Designing a minibinder against a putative zinc protease domain

The target is a putative ATP-dependent zinc protease domain-containing protein from Alphaproteobacteria, and the sequence may cover just one domain. The starting design is a helical minibinder of 77 residues.

Target sequence: MTQKTKLKLPKPELSVIGWMEMVGLPEIGLNSIKAKIDTGARTSALHALNIEPFDQDGETWVRFQAQLSDDAPTQWVETPLHDQRLIKNTSGIPEERYVIRTHIALGSQSWPIAVSLTDRRNMRFPMIVGRSALKKRNIAVHTRRAYLTTAKPNNT

Starting design: QFDVLELFFQVQQALEAAQGLDDDEYEDVVDAQIRRVGRMIMRIRRYMRENPGENAEELERMLSFLYSIVMFLFPLQ

Here is the predicted structure of the unmutated complex.
Amino acid sequence: MTQKTKLKLPKPELSVIGWMEMVGLPEIGLNSIKAKIDTGARTSALHALNIEPFDQDGETWVRFQAQLSDDAPTQWVETPLHDQRLIKNTSGIPEERYVIRTHIALGSQSWPIAVSLTDRRNMRFPMIVGRSALKKRNIAVHTRRAYLTTAKPNNT
Amino acid sequence: QFDVLELFFQVQQALEAAQGLDDDEYEDVVDAQIRRVGRMIMRIRRYMRENPGENAEELERMLSFLYSIVMFLFPLQ
């Protein structure tokens, strides 16, 4: 049997998510992150401070401090470095960013994504989820609704 | 040791070979070229950090050229 036969893959369930959702990066211990879903950005970004590469066992790793809101404590993360890329910053200037590859958790779904690390002044969204993270999933983004697949943050 | 003209030629060939691809596939090719040029930029900047002052004027001209390629590529995504 050759690979010329067309394979029928399972159809993924269509998910409609809000333009804002609560997501997790559980492999690096970040379980509840307010995220903007931003199809205008190619690569996802996570707010990170004191970003520093280091070598461990012949591999390059990155360490950084995550802070998920202005009032939250910082949290050190160490994880393998996936890549280093030039990404256009908000001023239109190319910026070198370290990129990690880790699983995102969104509602009942989880899959690997690339996430760039950058120091962001605006802490309203400690993470943006870019279009490359969504392209291989059957996901539509509702531009008027928030938290369609995740609960609103509990800060009354 | 940094052949920026050969790199530029390779970028041009990749973009020409990508003509006729759909928009999604073309965007992926452009992204790959930005990453390729970015790796050269980072290698040059690493060399400059490890060898302060060595060939600085020539290396800065190479960086300026490479950044101009990146700025050309960004809007093609």

Everything said here about structure and binding comes from computer prediction, not measurement.

The binder meets the target with its second and third helices. Early in helix 2, its Asp24, Glu27, Asp28 and Asp31 face a basic patch made of the target's Arg42, Arg131 and Lys135. Farther along, its Arg35, Met42 and Arg45 lie against the target's strands, while Tyr67, Met71 and Phe74 of helix 3 gather around the target's Pro94. Each mutant is made from, and compared with, the best design so far.

1. The binder's Asp31, in helix 2, rests against the target's Arg42 and forms a salt bridge with it. Is complex formation predicted to be favoured or disfavoured by Asp31Ser? Neither; it is about the same, and the starting design stays. Serine still touches the arginine and hydrogen bonds to it, which probably makes up for the lost charge pairing.

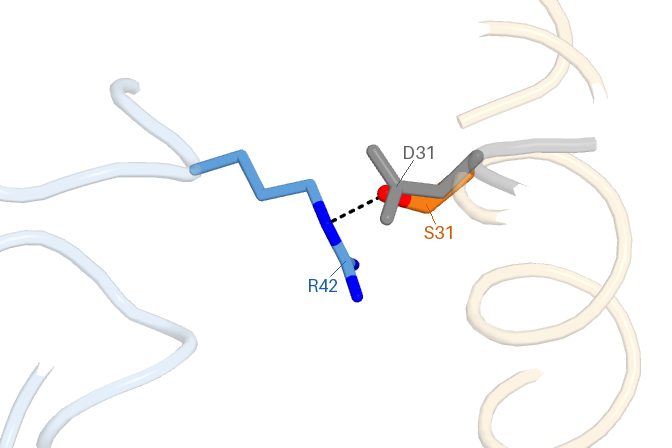
Asp31Ser beside the target's Arg42, with the old side chain gray, the new one orange and the target blue. These views use one predicted model apiece and draw its polar contacts as dashes; a bond that most other predictions lack is treated as absent in the text.

2. The binder's Met42, also in helix 2, lies on the target's Gln84, Arg85, Leu86 and Glu96. Is predicted binding preserved, improved or reduced following Met42Phe? Improved, and this becomes the best design so far. Phenylalanine covers the same residues, while the binder's Tyr67 gains contact with the target's Leu86 and a hydrogen bond to its Glu96. A flat, rigid ring may fit this strand surface better than flexible methionine and help seat helix 3.

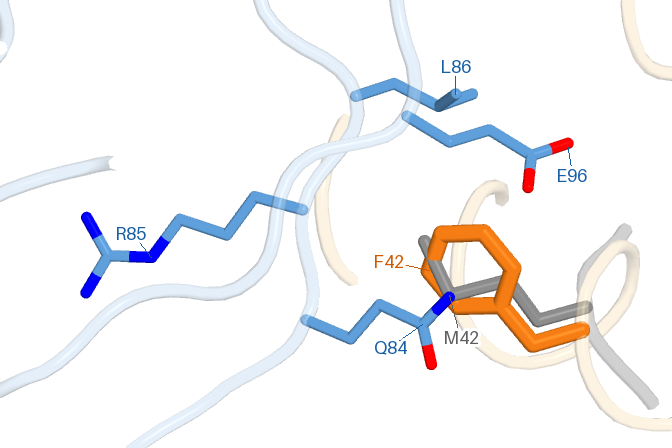
Met42Phe with the target's Gln84, Arg85, Leu86 and Glu96.

3. The binder's new Phe42 spans that stretch of the target, from Gln84 to Leu86, along with Glu96. Does the Phe42Val version have improved predicted binding? No, it declines sharply, and phenylalanine stays. No reliable bound arrangement emerges. Valine is hydrophobic too, but it is probably too short to reach across the patch.

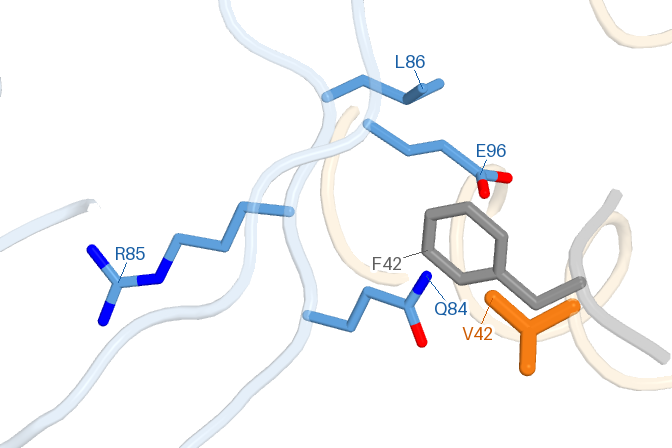
Phe42Val with the target's Gln84, Arg85, Leu86 and Glu96.

4. In helix 2, the binder's Glu27 pairs with the target's Arg42 and Arg131, Asp31 pairs with the same Arg42, and Phe42 covers the strand patch. Could Glu27Leu, Asp31Tyr and Phe42Trp together give a tighter predicted hold? No, a far looser one, and the mutant is dropped. The model cannot place it with confidence. Lost charge pairing or crowding by the larger rings could be responsible, but their effects cannot be separated.

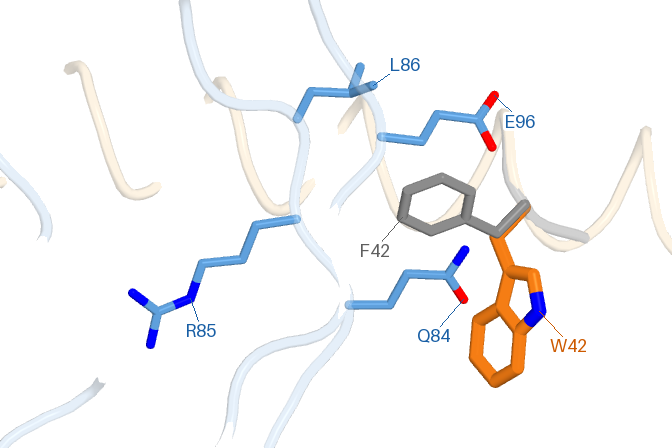
Phe42Trp, laid onto the earlier design's pose, with the target's Gln84, Arg85, Leu86 and Glu96.

5. The binder's Asp22 sits in a loop without steady target contact, Asp28 forms salt bridges with the target's Arg42 and Lys135, and Phe74 leans on the target's Lys88 and Pro94. Would Asp22Gln, Asp28Gln and Phe74Glu change how it is expected to bind? Yes, it binds far more weakly in the prediction, so none is kept. With no dependable complex to inspect, the plausible causes are a neutralized acid at the basic patch and a charge where a ring met proline.

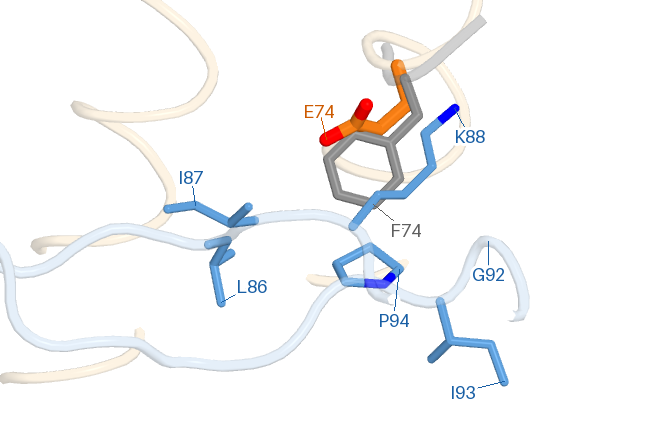
Phe74Glu with the target's Leu86, Ile87, Lys88, Gly92, Ile93 and Pro94.

6. The binder's Glu27 lies against the target's Arg42 and pairs its charge with that residue and Arg131. Does Glu27Lys favour or disfavour the modelled complex? Neither, to any clear degree, and glutamate stays. The salt bridges give way to a backbone hydrogen bond with the target's Arg42, and the binder's Tyr67 loses its hydrogen bond to the target's Glu96. The contacts do not explain this tolerance, though the neighbouring acids may suffice to hold the patch.

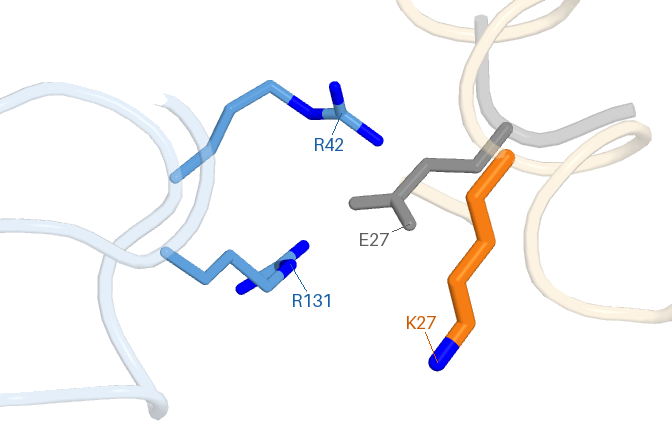
Glu27Lys with the target's Arg42 and Arg131.

7. Besides Glu27 at the target's arginines, the binder has Arg45 in a salt bridge with the target's Glu96, and Ser68 in helix 3 with no lasting target contact. What happens to predicted binding following Glu27Asp, Arg45Lys and Ser68Gly? It improves, and all three are carried forward. Asp27 and Lys45 keep the same salt bridge partners, and Gly68 makes no steady contact. The charges may now sit more comfortably, but no single replacement can be credited.

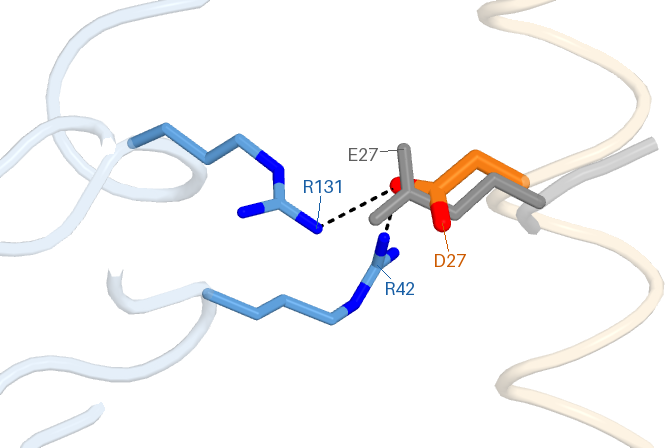
Glu27Asp with the target's Arg42 and Arg131.

8. The binder's Ala32 is in helix 2 but has no regular partner on the target. Does the Ala32Leu version bind better in the model? No, it is on a par, and alanine stays. Leucine finds no partner either, so its extra bulk probably has nothing to grip. The binder's Arg35 stops resting on the target's Arg85, at no evident cost.

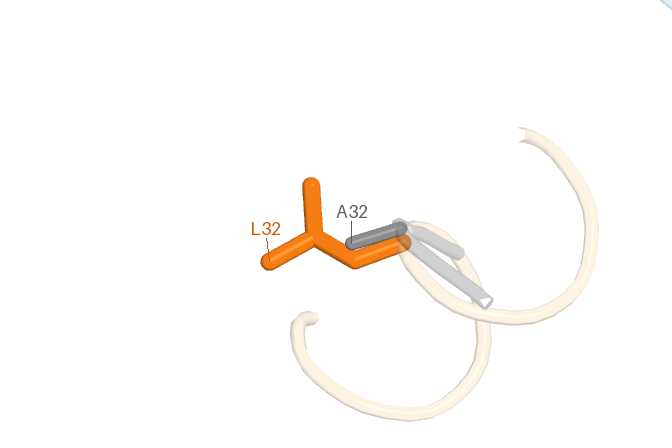
Ala32Leu, with no target residue close enough to be drawn.

9. The binder's Asp23, at the start of helix 2, likewise makes no steady contact with the target. Could Asp23Pro tighten the predicted hold? Yes, and this becomes the best design so far. Proline makes no steady contact either, so the interface offers no explanation. Proline often suits a helix's first turn, and it may steady the segment carrying the acidic residues.

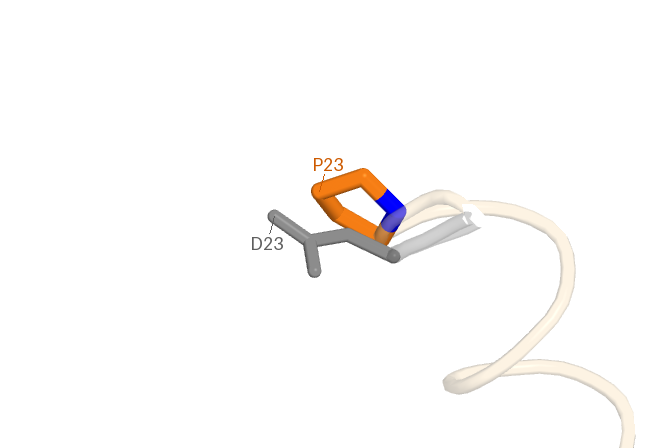
Asp23Pro, with no target residue near enough to show.

10. The binder's Arg35, midway along helix 2, sits close to the like charge of the target's Arg85. Would Arg35Glu make any difference to computed binding? Yes, it is much weaker, and arginine stays. Glutamate does form a salt bridge with the target's Arg85, but it also comes near the target's Asp83. That repulsion may outweigh the gain, a reminder to look at every charge around a position.

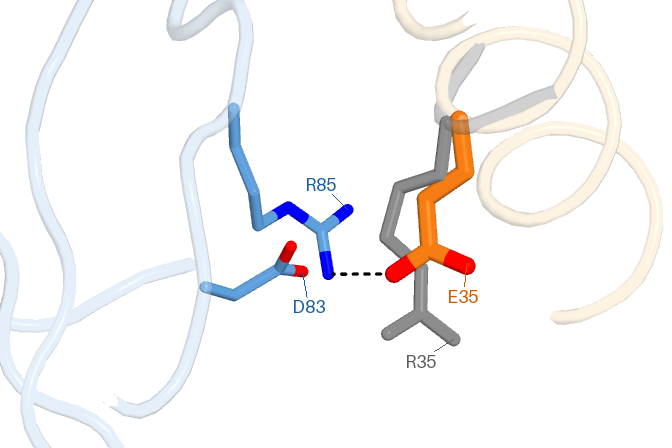
Arg35Glu with the target's Asp83 and Arg85.

11. The binder's Arg35 neighbours the target's Arg85, Ile41 grazes the target's Leu86, and Tyr67 contacts the target's Leu86 and Pro94 while hydrogen bonding to Glu96. Is the predicted complex favoured or disfavoured by Arg35Tyr, Ile41Ser and Tyr67Trp? Strongly disfavoured, and the mutant is set aside. Its position on the target is uncertain. Tryptophan lacks tyrosine's hydroxyl and serine could loosen the binder's own packing, but any of the three might be responsible.

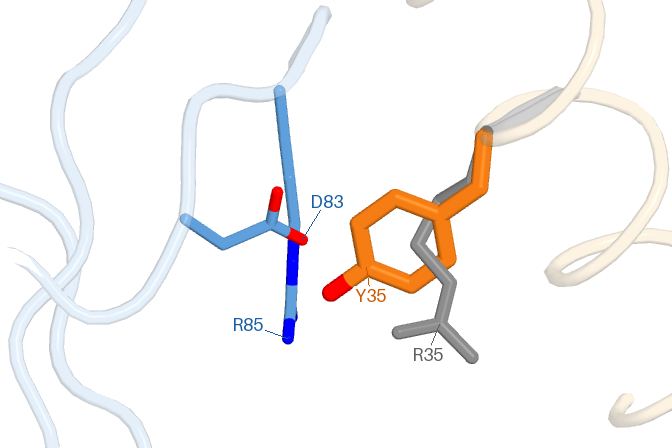
Arg35Tyr, laid onto the earlier design's pose, with the target's Asp83 and Arg85.

12. The binder's Asp27 pairs with the target's Arg42 and Arg131, Gly38 in helix 2 just brushes the target's Leu86, and Phe74 rests on the target's Lys88 and Pro94. How does predicted binding fare after Asp27Trp, Gly38Met and Phe74Glu? It is greatly reduced, and none is retained. No convincing complex appears, perhaps because methionine needs room that glycine left free. Phe74Glu also featured in mutant 5, which casts suspicion on it without isolating its effect.

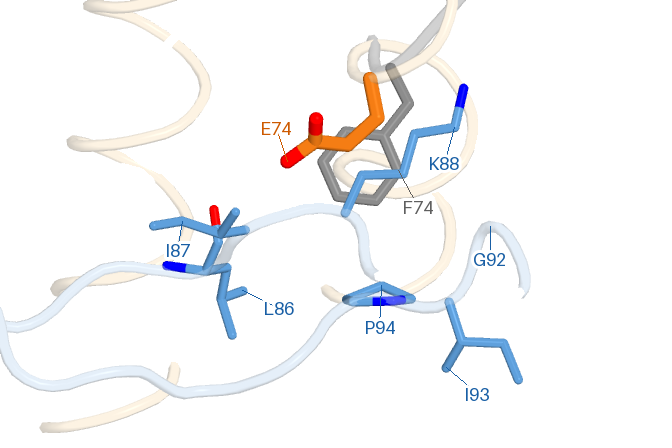
Phe74Glu, laid onto the earlier design's pose, with the target's Leu86, Ile87, Lys88, Gly92, Ile93 and Pro94.

13. The binder's Asp27 bridges the target's Arg42 and Arg131 through its negative charge. Is predicted binding improved in the Asp27Asn version? No, it declines, and aspartate stays. Asparagine has a similar shape but offers only a hydrogen bond to the target's Arg42. The charge seems useful in this design, although lysine's tolerance here in an earlier design argues against a strict need for an acid.

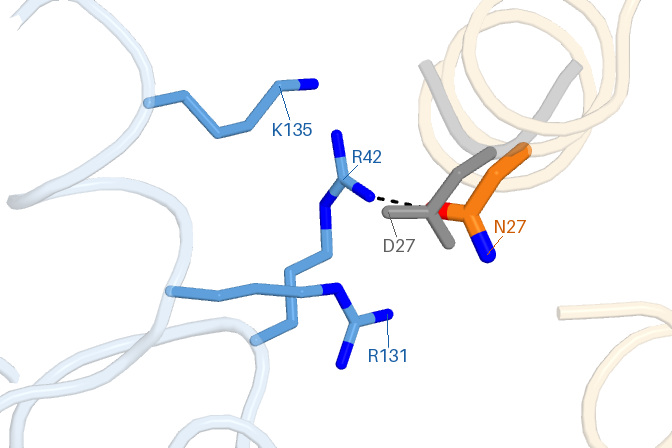
Asp27Asn with the target's Arg42, Arg131 and Lys135.

14. The binder's Phe42 lies across the target's Gln84, Arg85, Leu86 and Glu96. Could Phe42His give a firmer modelled grip? No, a much looser one, so phenylalanine remains. Histidine only skims the target's Gln84 and Glu96. Its smaller, more polar ring probably cannot replace the hydrophobic contact with the target's Leu86.

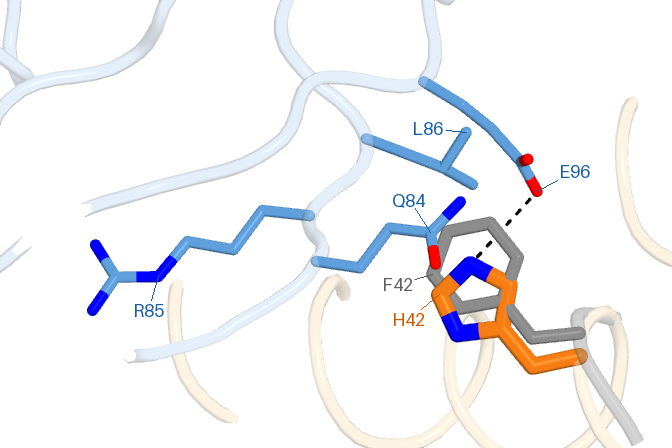
Phe42His with the target's Gln84, Arg85, Leu86 and Glu96.

15. The binder's Asp27 pairs with the target's Arg42 and Arg131. In helix 3, its Tyr67 and Val70 touch the target's Pro94, with Tyr67 also reaching Leu86 and Glu96. Would Asp27Glu, Tyr67Ile and Val70Ala alter expected binding? Yes, they weaken it and are not kept. Glu27 preserves the salt bridges, but Ile67 has no steady contact and Ala70 only grazes the target's Leu86. The binder's Lys45 gains packing against the target's Glu96, and its Phe74 against Leu86 and Ile87, apparently without compensating. Thinner cover over the target's Pro94 is a likely cause, though not an isolated one.

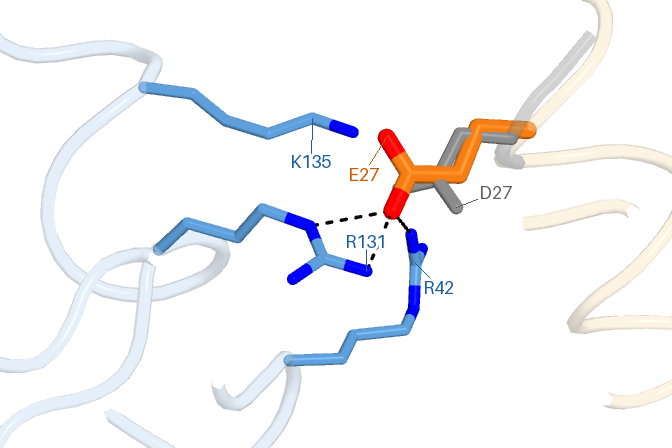
Asp27Glu with the target's Arg42, Arg131 and Lys135.

16. The binder's Phe42 presents a nonpolar ring to the target's Gln84, Arg85, Leu86 and Glu96. Does Phe42Asn favour or disfavour complex formation in the model? It disfavours it heavily and is dropped. Asparagine hydrogen bonds to the target's Glu96, while the binder's Lys45 loses its salt bridge to that residue. A small polar contact seems a poor exchange for broad packing.

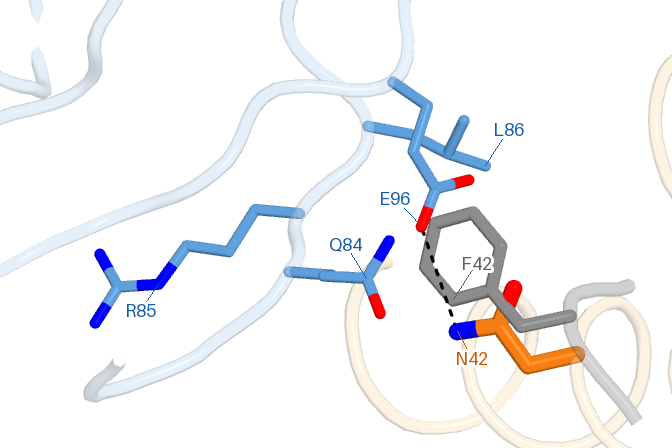
Phe42Asn with the target's Gln84, Arg85, Leu86 and Glu96.

17. The binder's Asp27 and Asp28 share the target's Arg42 and reach its Arg131 and Lys135 respectively, while the binder's Val70 touches the target's Pro94. Is computed binding preserved, improved or reduced following Asp27Asn, Asp28Ser and Val70Met? Greatly reduced, and the best design so far stands. The model settles on no trustworthy placement. Asp27Asn was already unfavourable alone, and removing another acid or crowding the proline may deepen the loss.

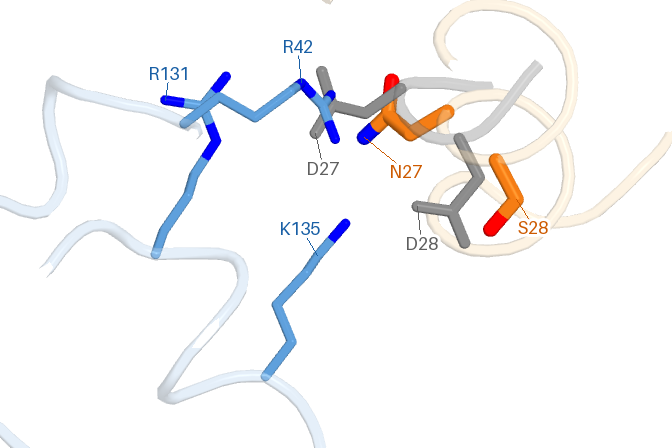
Asp27Asn and Asp28Ser with the target's Arg42, Arg131 and Lys135.

18. Gln77, at the binder's C-terminal end, lightly touches the target's Arg42 and Arg131. Does the Gln77Arg version have better predicted binding? No, it is worse, and glutamine stays. The new arginine presses against the target's Arg42, so repulsion between like charges probably outweighs the added contact.

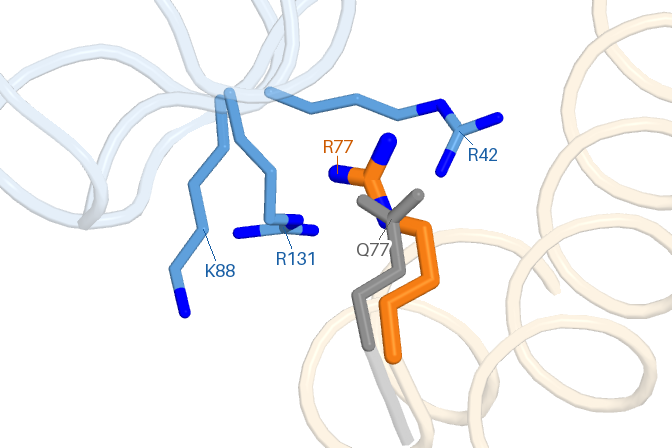
Gln77Arg with the target's Arg42, Lys88 and Arg131.

19. The binder's Phe42 fills the space over the target's Gln84, Arg85, Leu86 and Glu96. Could Phe42Ser strengthen the predicted hold? No, it loosens it greatly, and phenylalanine is kept. Serine hydrogen bonds to the target's Glu96 but loses the packing. As with valine, histidine and asparagine, the side chain seems to supply too little nonpolar surface across the patch.

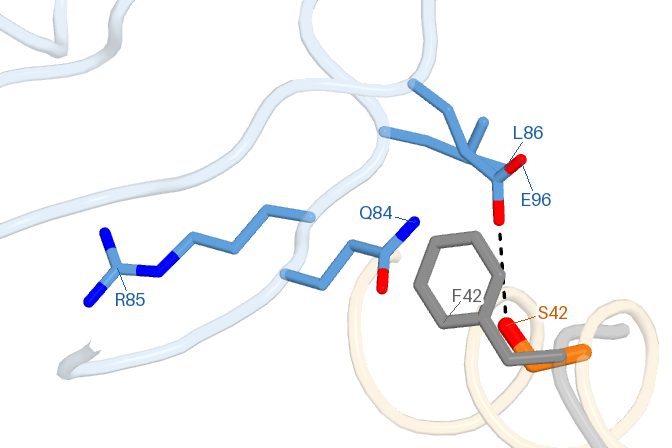
Phe42Ser with the target's Gln84, Arg85, Leu86 and Glu96.

The best design overall is mutant 9, which carries Asp23Pro, Glu27Asp, Met42Phe, Arg45Lys and Ser68Gly. It is predicted to bind far better than the starting design, and its interface is modelled with confidence.

Final design: QFDVLELFFQVQQALEAAQGLDPDEYDDVVDAQIRRVGRMIFRIKRYMRENPGENAEELERMLSFLYGIVMFLFPLQ

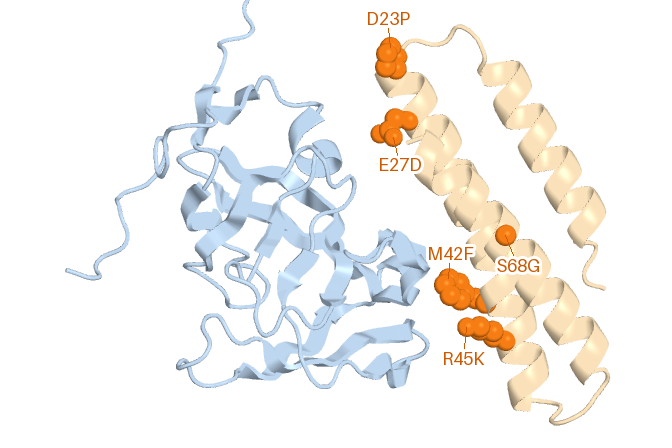
The whole final complex, with the target pale blue, the binder pale orange and the side chains that differ from the start shown as orange spheres.

On the target's strands, the predictions favour a large hydrophobic side chain at binder position 42, covering the target's Gln84, Arg85, Leu86 and Glu96. Phenylalanine does best and methionine is workable, while shorter or polar residues fare badly. Beside it, the favoured design has Lys45 paired with the target's Glu96 and Tyr67 hydrogen bonded to it. The binder's Tyr67, Val70, Met71 and Phe74 cover the target's Pro94. Mutants that alter this group all do worse, though each carries other replacements too.

At the target's Arg42, Arg131 and Lys135, the predictions favour an acidic face, supplied by binder aspartates 24, 27, 28 and 31. There is some latitude, since serine at 31 and lysine at 27 are each tolerated in earlier designs. Away from the contacts, proline is favoured at the start of helix 2. The predictions argue against arginine at binder position 77, glutamate at position 35 near the target's Asp83, and trading the broad packing at position 42 for a hydrogen bond.